# Fitting a nanobody to a phosphohydrolase

A glutamate juts from a helix of the target, a phosphohydrolase from Actinomycetota, amid a stretch of acidic residues. The binder facing it is a 117-residue nanobody. Every complex described here is a model, and every outcome is predicted from those models rather than measured.

Target sequence: MAQRGELERGLPDRILEQFGHLRDDYGGFPVDRLEHSLQTATRAERDGRDDEYVLCALVHDIGDPLTPYNHPDVAAAILKPFVSEANHWMVEKHGIFQGYYFWHHLGMDRNTRDMFAGHGFYDRTEEFCAEYDGPAFDPSYDSNPLDHYLPLIREVFGTSPWKPEPPGQAP

Starting binder: DVQLVESGGGVVQPGGSLRLSCVASGYDFSELVFGWYRQAPGKEREKVAHILPSGSAYYADSAKGRFTISRDESKNTVYLQMNSLRPEDTAAYYCRAYVAYGVPEYWGQGTLVTVSS

Structure prediction before any mutation:
Amino acid sequence: MAQRGELERGLPDRILEQFGHLRDDYGGFPVDRLEHSLQTATRAERDGRDDEYVLCALVHDIGDPLTPYNHPDVAAAILKPFVSEANHWMVEKHGIFQGYYFWHHLGMDRNTRDMFAGHGFYDRTEEFCAEYDGPAFDPSYDSNPLDHYLPLIREVFGTSPWKPEPPGQAP
Amino acid sequence: DVQLVESGGGVVQPGGSLRLSCVASGYDFSELVFGWYRQAPGKEREKVAHILPSGSAYYADSAKGRFTISRDESKNTVYLQMNSLRPEDTAAYYCRAYVAYGVPEYWGQGTLVTVSS
Repeated sequence: MAQRGELERGLPDRILEQFGHLRDDYGGFPVDRLEHSLQTATRAERDGRDDEYVLCALVHDIGDPLTPYNHPDVAAAILKPFVSEANHWMVEKHGIFQGYYFWHHLGMDRNTRDMFAGHGFYDRTEEFCAEYDGPAFDPSYDSNPLDHYLPLIREVFGTSPWKPEPPGQAP
Repeated sequence: DVQLVESGGGVVQPGGSLRLSCVASGYDFSELVFGWYRQAPGKEREKVAHILPSGSAYYADSAKGRFTISRDESKNTVYLQMNSLRPEDTAAYYCRAYVAYGVPEYWGQGTLVTVSS
């Protein structure tokens, strides 16, 4: 029990450590993946998206250093206990939705996202990719620094998502 | 390079209507994601609406029910129809285009909308 509590309390610091692996990884883009993550979160925050959405935007590429083959699945798995189904799905599928904006230049099917046409989370995922993720490569953009998001990271990942039901209204 | 030219701004009384236009050139219009943003004096730029190549449109809460974004492929033009205008809608309105993953977005020069009695 005490060992498990220490593992749970250490999660925010482990998440923050993963952002270090995004630093200086440009992948052929004008900004590194850390700046891309901060810019995605900042753009969402400035549009007035709620804190959970902003957290998802911040974390959406965190799996990329571990596995470039399916990094959305890694980020989605980390987020799943802490976020809504809509936001989890959004992060999980964002790679397929991003493909609309570049896969045709690679000889791939840009319309692969059409397999999800009519899905209840289609519109939010399309919006995330078009408005926040895809454009977040502007080296002149004044992104909020990582320190700005520390309270949000610590609040969400520092609190156990698994709570027993309260024992009623006992004093 | 994508070039965006806005027009249609002006002075209007509360409750009035305006239609903004954004003419796009320099890229295949059918591939572009367009948005309208605005910036009031002393405030940060904020999203008003966007429209995807599919024609799907999205609106900020402040615009829902009053504003309509649309695109006309035959004129390479995106519109923002603004109805029931309020003094808080006073701002410079900017057209924005997104073309491809990893490419910075393009912006027009802006058109001024003033809502005053």

Residues are numbered sequentially along each chain, not by an antibody convention. Each design is made from and compared with the reference, the best design so far, which at first is the starting binder.

## Design 1: Y58W+R96P+P104Y

Would ordering Y58W+R96P+P104Y give me a better binder than I have now?

Result: No, it is predicted to be far worse, and the reference stays.

In the reference, Y58 in CDR2 hydrogen-bonds to target D123 and E126. In CDR3, R96 forms a salt bridge with target E131 and a hydrogen bond to the target A130 backbone, while P104 rests on target D138. The variant cannot be placed reliably, so its contacts are unknown. Proline cannot replace arginine's bonds and may distort the loop, but no single mutation can be blamed.

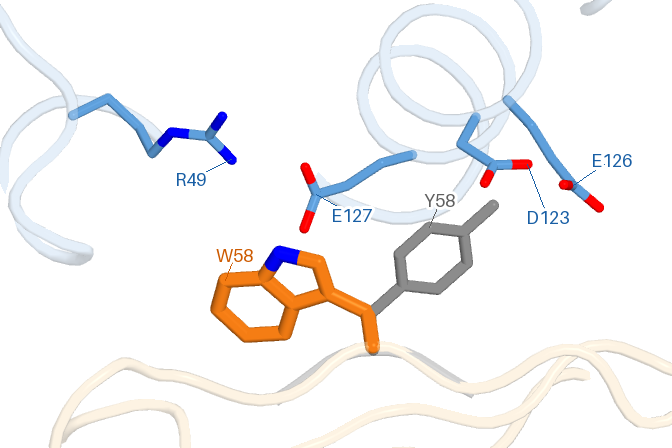
Y58W laid onto the reference pose near target D123, E126 and E127, with the old side chain gray, the new one orange and target residues blue. These views use one predicted model apiece and draw its polar contacts as dashes; the text follows the consensus of the predictions, so the two can differ.

## Design 2: V33W+P53W+G102Y

Is V33W+P53W+G102Y harmful or helpful?

Result: Neither, apparently. Predicted binding is about the same, so the reference stays.

V33 in CDR1 and P53 in CDR2 touch target Y101 and Y100, respectively. As tryptophans, both lie against target E126 instead, with W33 also reaching target E127 and A130. In CDR3, G102Y trades a backbone hydrogen bond with target G134 for packing against target F29. The added bulk seems to exchange contacts without a net gain.

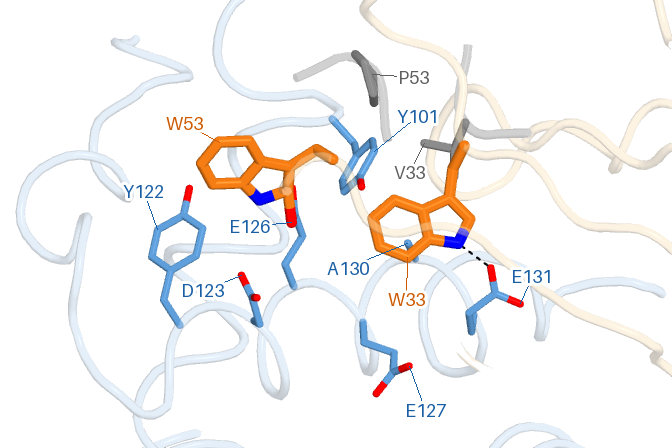
V33W and P53W with target Y101, E126, E127 and A130.

## Design 3: E105S

What is the call on E105S: keep, cut, or indifferent?

Result: Cut; predicted binding worsens greatly.

E105 in CDR3 forms a salt bridge with target R43. Serine is short and uncharged, and with it the model finds no dependable binding position. Since this is the only mutation, the charge pair probably helps anchor the loop.

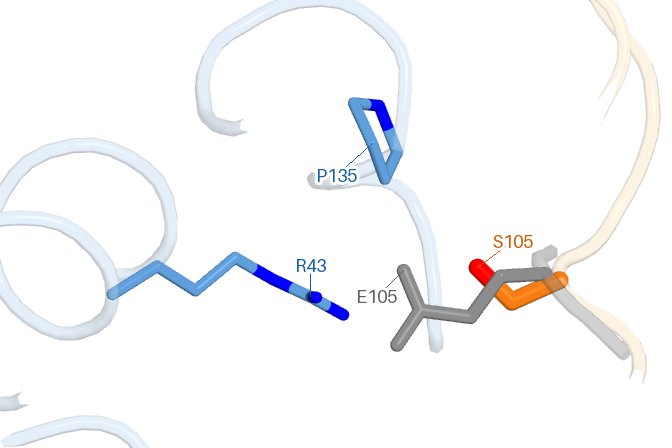
E105S laid onto the reference pose beside target R43 and P135.

## Design 4: Y98H

May I ask whether Y98H is bad news for binding?

Result: No, the prediction is good news. This design becomes the reference.

Y98 in CDR3 lies against target Y101, A130, G134 and P135. Histidine keeps the contact with target P135 and hydrogen-bonds to the target A130 backbone. Binder A100 now touches target Y101, while binder V33 leaves it. A smaller ring that can pair with a backbone group plausibly suits this helix end better than broad packing does.

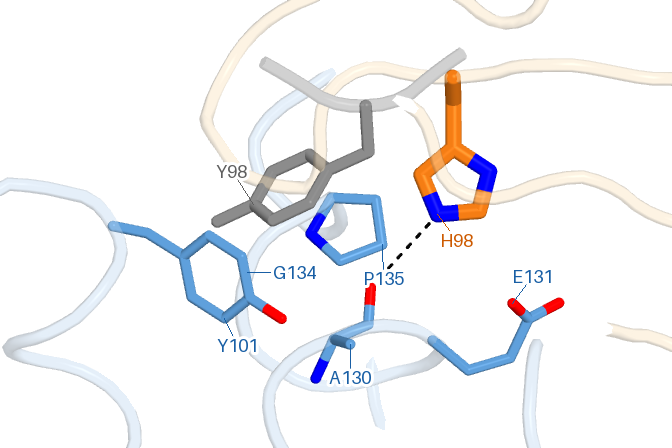
Y98H with target Y101, A130, G134 and P135.

## Design 5: R96G+G102P

Does R96G+G102P strengthen or weaken the complex?

Result: It weakens the modelled complex greatly, and both mutations are dropped.

These CDR3 mutations remove the arginine that pairs with target E131 and the glycine whose backbone bonds to that of target G134. No reliable arrangement emerges for the variant. Proline lacks a backbone NH and restricts loop shape, so the cause could be lost charge, an altered backbone or both.

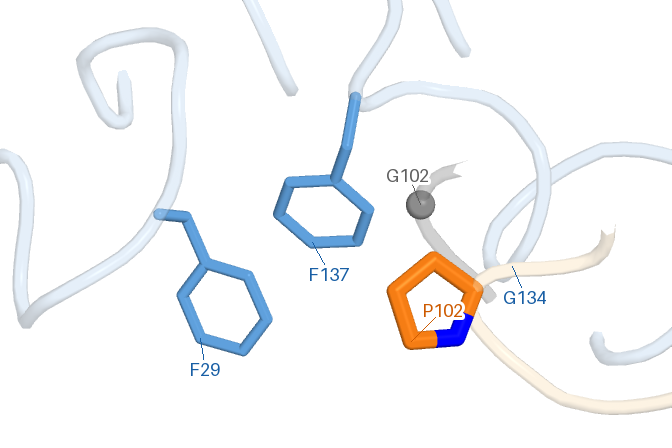
G102P with target F29, G134 and F137.

## Design 6: Y58E

Is the Y58E variant a stronger binder?

Result: No, it is predicted to be weaker, and the reference stays.

In the reference, the Y58 ring sits against target R49 and E127. Glutamate gives up that packing and puts a negative charge near target E127. Repulsion and the missing ring probably both contribute.

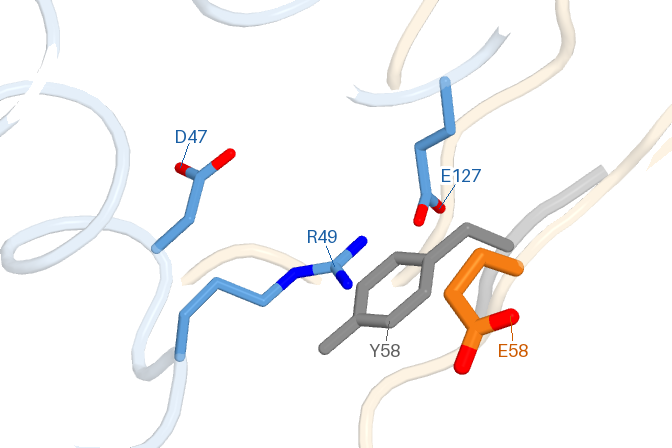
Y58E with target D47, R49 and E127.

## Design 7: Y58H+A100R

Would ordering Y58H+A100R get me a better binder?

Result: No, a worse one is expected, so neither mutation is kept.

H58 still touches target R49 but loses the tyrosine's contact with target E127. In CDR3, A100 lies against target Y101 and A130, whereas R100 hydrogen-bonds to target H105 instead. Both positions give up packing, which the new bond apparently fails to repay, though their effects cannot be separated.

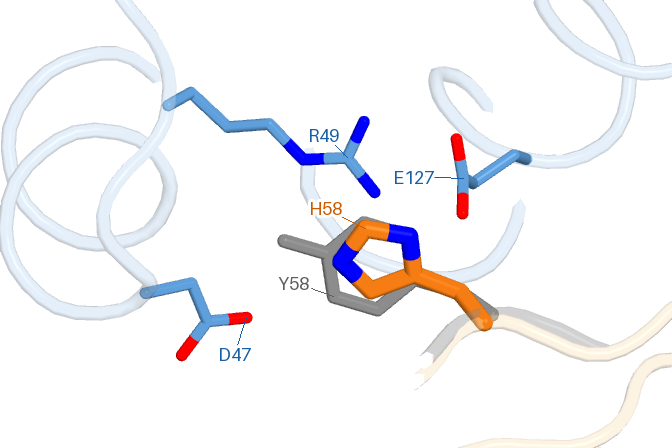
Y58H with target D47, R49 and E127.

## Design 8: E31W+S56K+Y58F

Is E31W+S56K+Y58F harmful or helpful?

Result: Helpful, apparently. Predicted binding improves, and all three join Y98H in the new reference.

S56 in CDR2 only grazes target D123 and E126, but the longer, positive lysine forms salt bridges with both. In CDR1, E31W exchanges a salt bridge with target R110 for packing against target Y101, H104 and R110. F58 keeps a ring against target E127 and leaves target R49. Charge matching by K56 is an attractive explanation, although the mutations are not tested apart.

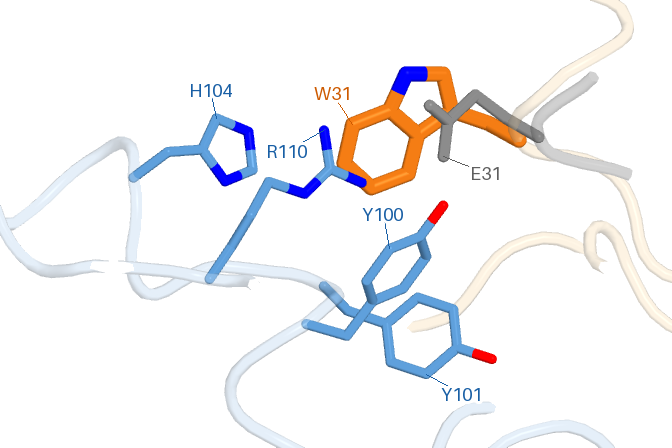
E31W with target Y100, Y101, H104 and R110.

## Design 9: L52I+F58L+Y101S

Give me a call on L52I+F58L+Y101S: keep, cut, or indifferent?

Result: Cut; computed binding falls sharply.

Binder Y101 in CDR3 nestles among target F29, Q98, Y101, F102 and F137, with a hydrogen bond to target Q98 and a backbone bond to target G134. Serine touches only target Y101 and F102. L58 moves from target E127 to D47, and binder K56 loses its salt bridges, while I52 in CDR2 keeps the leucine's contacts with target E126, E127 and A130. Vacating the aromatic pocket is a likely cost, and the lost charge pairs may add to it.

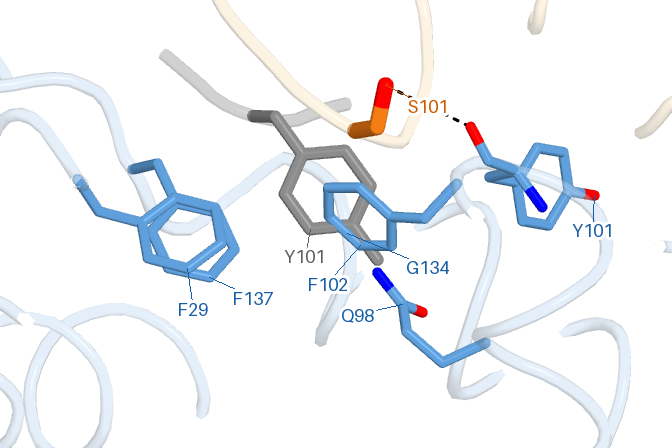
Binder Y101S among target F29, Q98, Y101, F102 and F137.

## Design 10: F58A+P104R

May I ask whether F58A+P104R is bad news for binding?

Result: Yes, the prediction is very bad news, and the reference stays.

Alanine hardly reaches target E127, where the F58 ring rests in the reference. P104 only brushes target D138, and arginine finds no lasting partner there. Binder K56 also loses its salt bridge with target E126. The ring's removal looks the likelier cause, but R104 is not cleared.

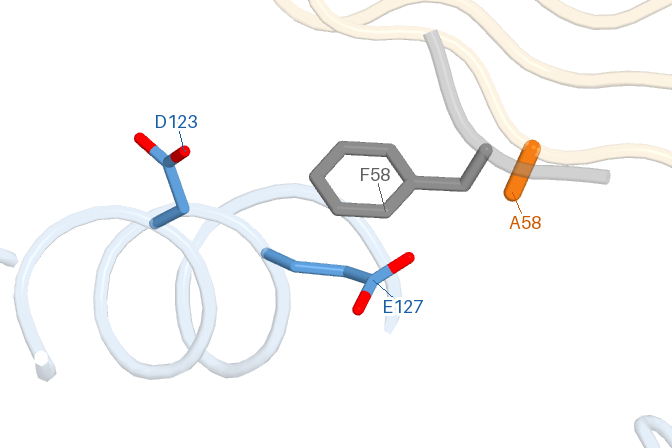
F58A with target D123 and E127.

## Design 11: F58M+P104L

Does F58M+P104L strengthen or weaken the complex?

Result: It weakens the predicted complex considerably and is set aside.

M58 lies against target D47 instead of E127, and L104 loses the proline's faint touch on target D138. The binder shifts, its K56 loses both salt bridges, and its R96 approaches the like-charged target R43. A flexible chain at position 58 may hold CDR2 in place less well than a flat ring.

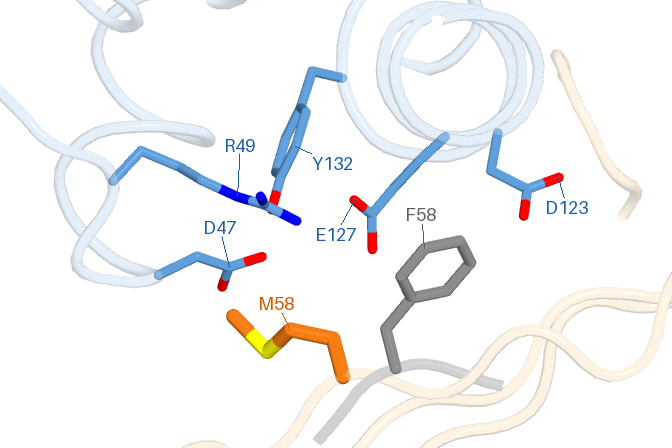
F58M with target D47, D123, E127 and Y132.

## Design 12: P104Y

Is the P104Y variant a stronger binder?

Result: No, it is expected to bind about as well, so the reference stays.

Proline is marginally in touch with target D138, and tyrosine makes no consistent contact. Binder Y101 swaps its hydrogen bond with target Q98 for bonds to target D133 and the C129 backbone. Position 104 seems tolerant, which points toward position 58 in the previous two designs, although arginine and leucine need not behave like tyrosine.

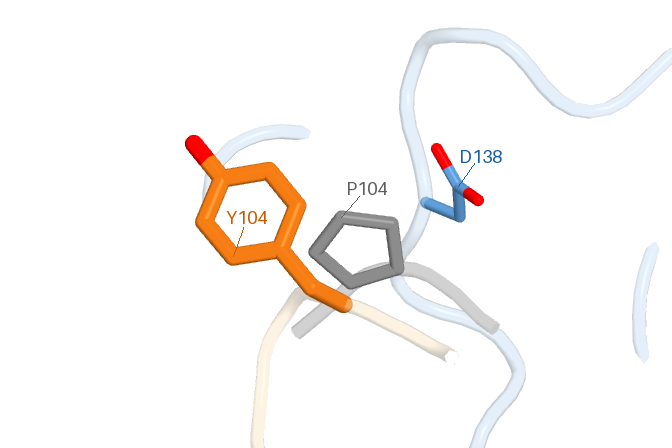
P104Y with target D138.

## Design 13: W31Y+Y101W+P104H

Would ordering W31Y+Y101W+P104H give me a better binder?

Result: No, it is computed to be much worse, and the reference stays.

Y31 loses the tryptophan's contact with target Y101 but adds hydrogen bonds to target H104 and R110. W101 keeps the tyrosine's packing and backbone bond but loses the hydrogen bond to target Q98. H104, like proline, scarcely meets target D138, and binder K56 loses its salt bridge with target E126. Tryptophan may fit the pocket awkwardly, but these modest changes do not fully explain so large a drop.

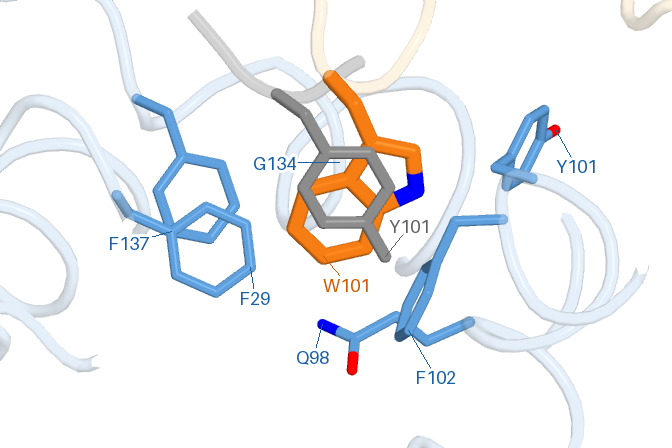
Binder Y101W among target F29, Q98, Y101, F102 and F137.

## Design 14: W31E+A100P

Is W31E+A100P harmful or helpful?

Result: Helpful, apparently. Modelled binding improves, and this becomes the reference.

W31E gives up the tryptophan's packing and restores the original salt bridge with target R110. Where A100 touches only target G134, proline lies against target Y101, A130 and G134, and it may also stiffen CDR3 in a useful shape. Binder framework residues Y37 and K47 gain contacts with target E131. Neither mutation can take sole credit, but W31 appears dispensable.

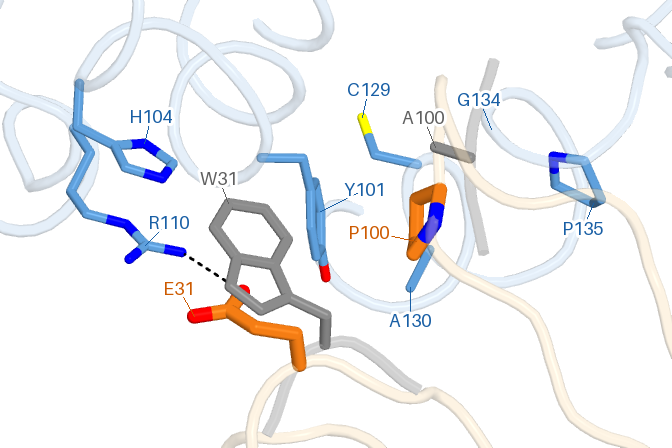
A100P and W31E with target Y101, R110, A130 and G134.

## Design 15: H50R+F58Y+P100Y

What is the call on H50R+F58Y+P100Y: keep, cut, or indifferent?

Result: Cut; predicted binding worsens.

H50 in CDR2 touches target E127 and E131 and hydrogen-bonds to the former. Arginine forms salt bridges with both but comes near the positive target R49. Y58 keeps the contact with target E127 and loses that with target D123. Binder Y100 leaves target A130, reaches target C129 and hydrogen-bonds to target Q98 and D133. Meanwhile, binder E31 and Y37 lose their bonds to target R110 and E131, respectively. Repulsion, lost bonds and a looser loop may together outweigh the gains.

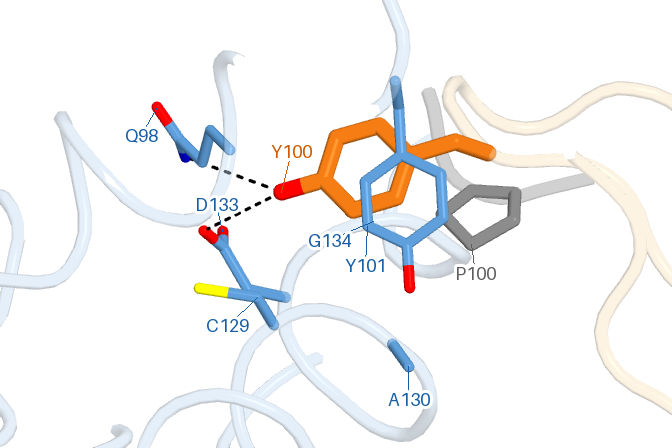
P100Y with target Q98, Y101, C129 and D133.

## What this target wants

The best design is Design 14, which differs from the start by S56K+Y58F+Y98H+A100P. It is predicted to bind far better than the starting nanobody, and its interface is modelled with confidence.

Final binder: DVQLVESGGGVVQPGGSLRLSCVASGYDFSELVFGWYRQAPGKEREKVAHILPSGKAFYADSAKGRFTISRDESKNTVYLQMNSLRPEDTAAYYCRAHVPYGVPEYWGQGTLVTVSS

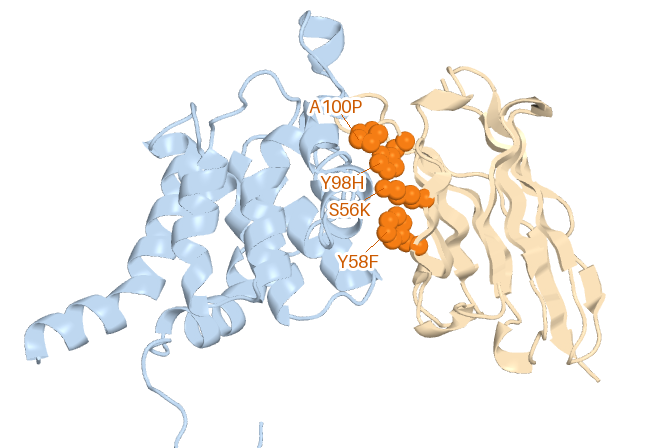
The final complex, with the target pale blue, the binder pale orange and side chains that differ from the start as orange spheres.

The predictions favor matching the target's charges position by position. Binder K47, K56 and R96 pair with the acidic surface of target D47, D123, E126 and E131, supported by hydrogen bonds from binder Y37, H50 and S54. Binder E31 and E105 meet target R110 and R43.

For shape, they favor phenylalanine at binder position 58, histidine at 98 to bond with the target backbone, compact proline at 100, and tyrosine at 101 to combine aromatic packing with hydrogen bonding. Single mutations support H98 and E105, while the other preferences rest on combined mutations or on contacts alone.

The predictions disfavor an acid at binder position 58 and serine at 105. Designs that remove the ring at 58, or replace binder R96 or Y101, also fare poorly, and the extra aromatic bulk tried at 33, 53, 102 and 104 brings no predicted gain.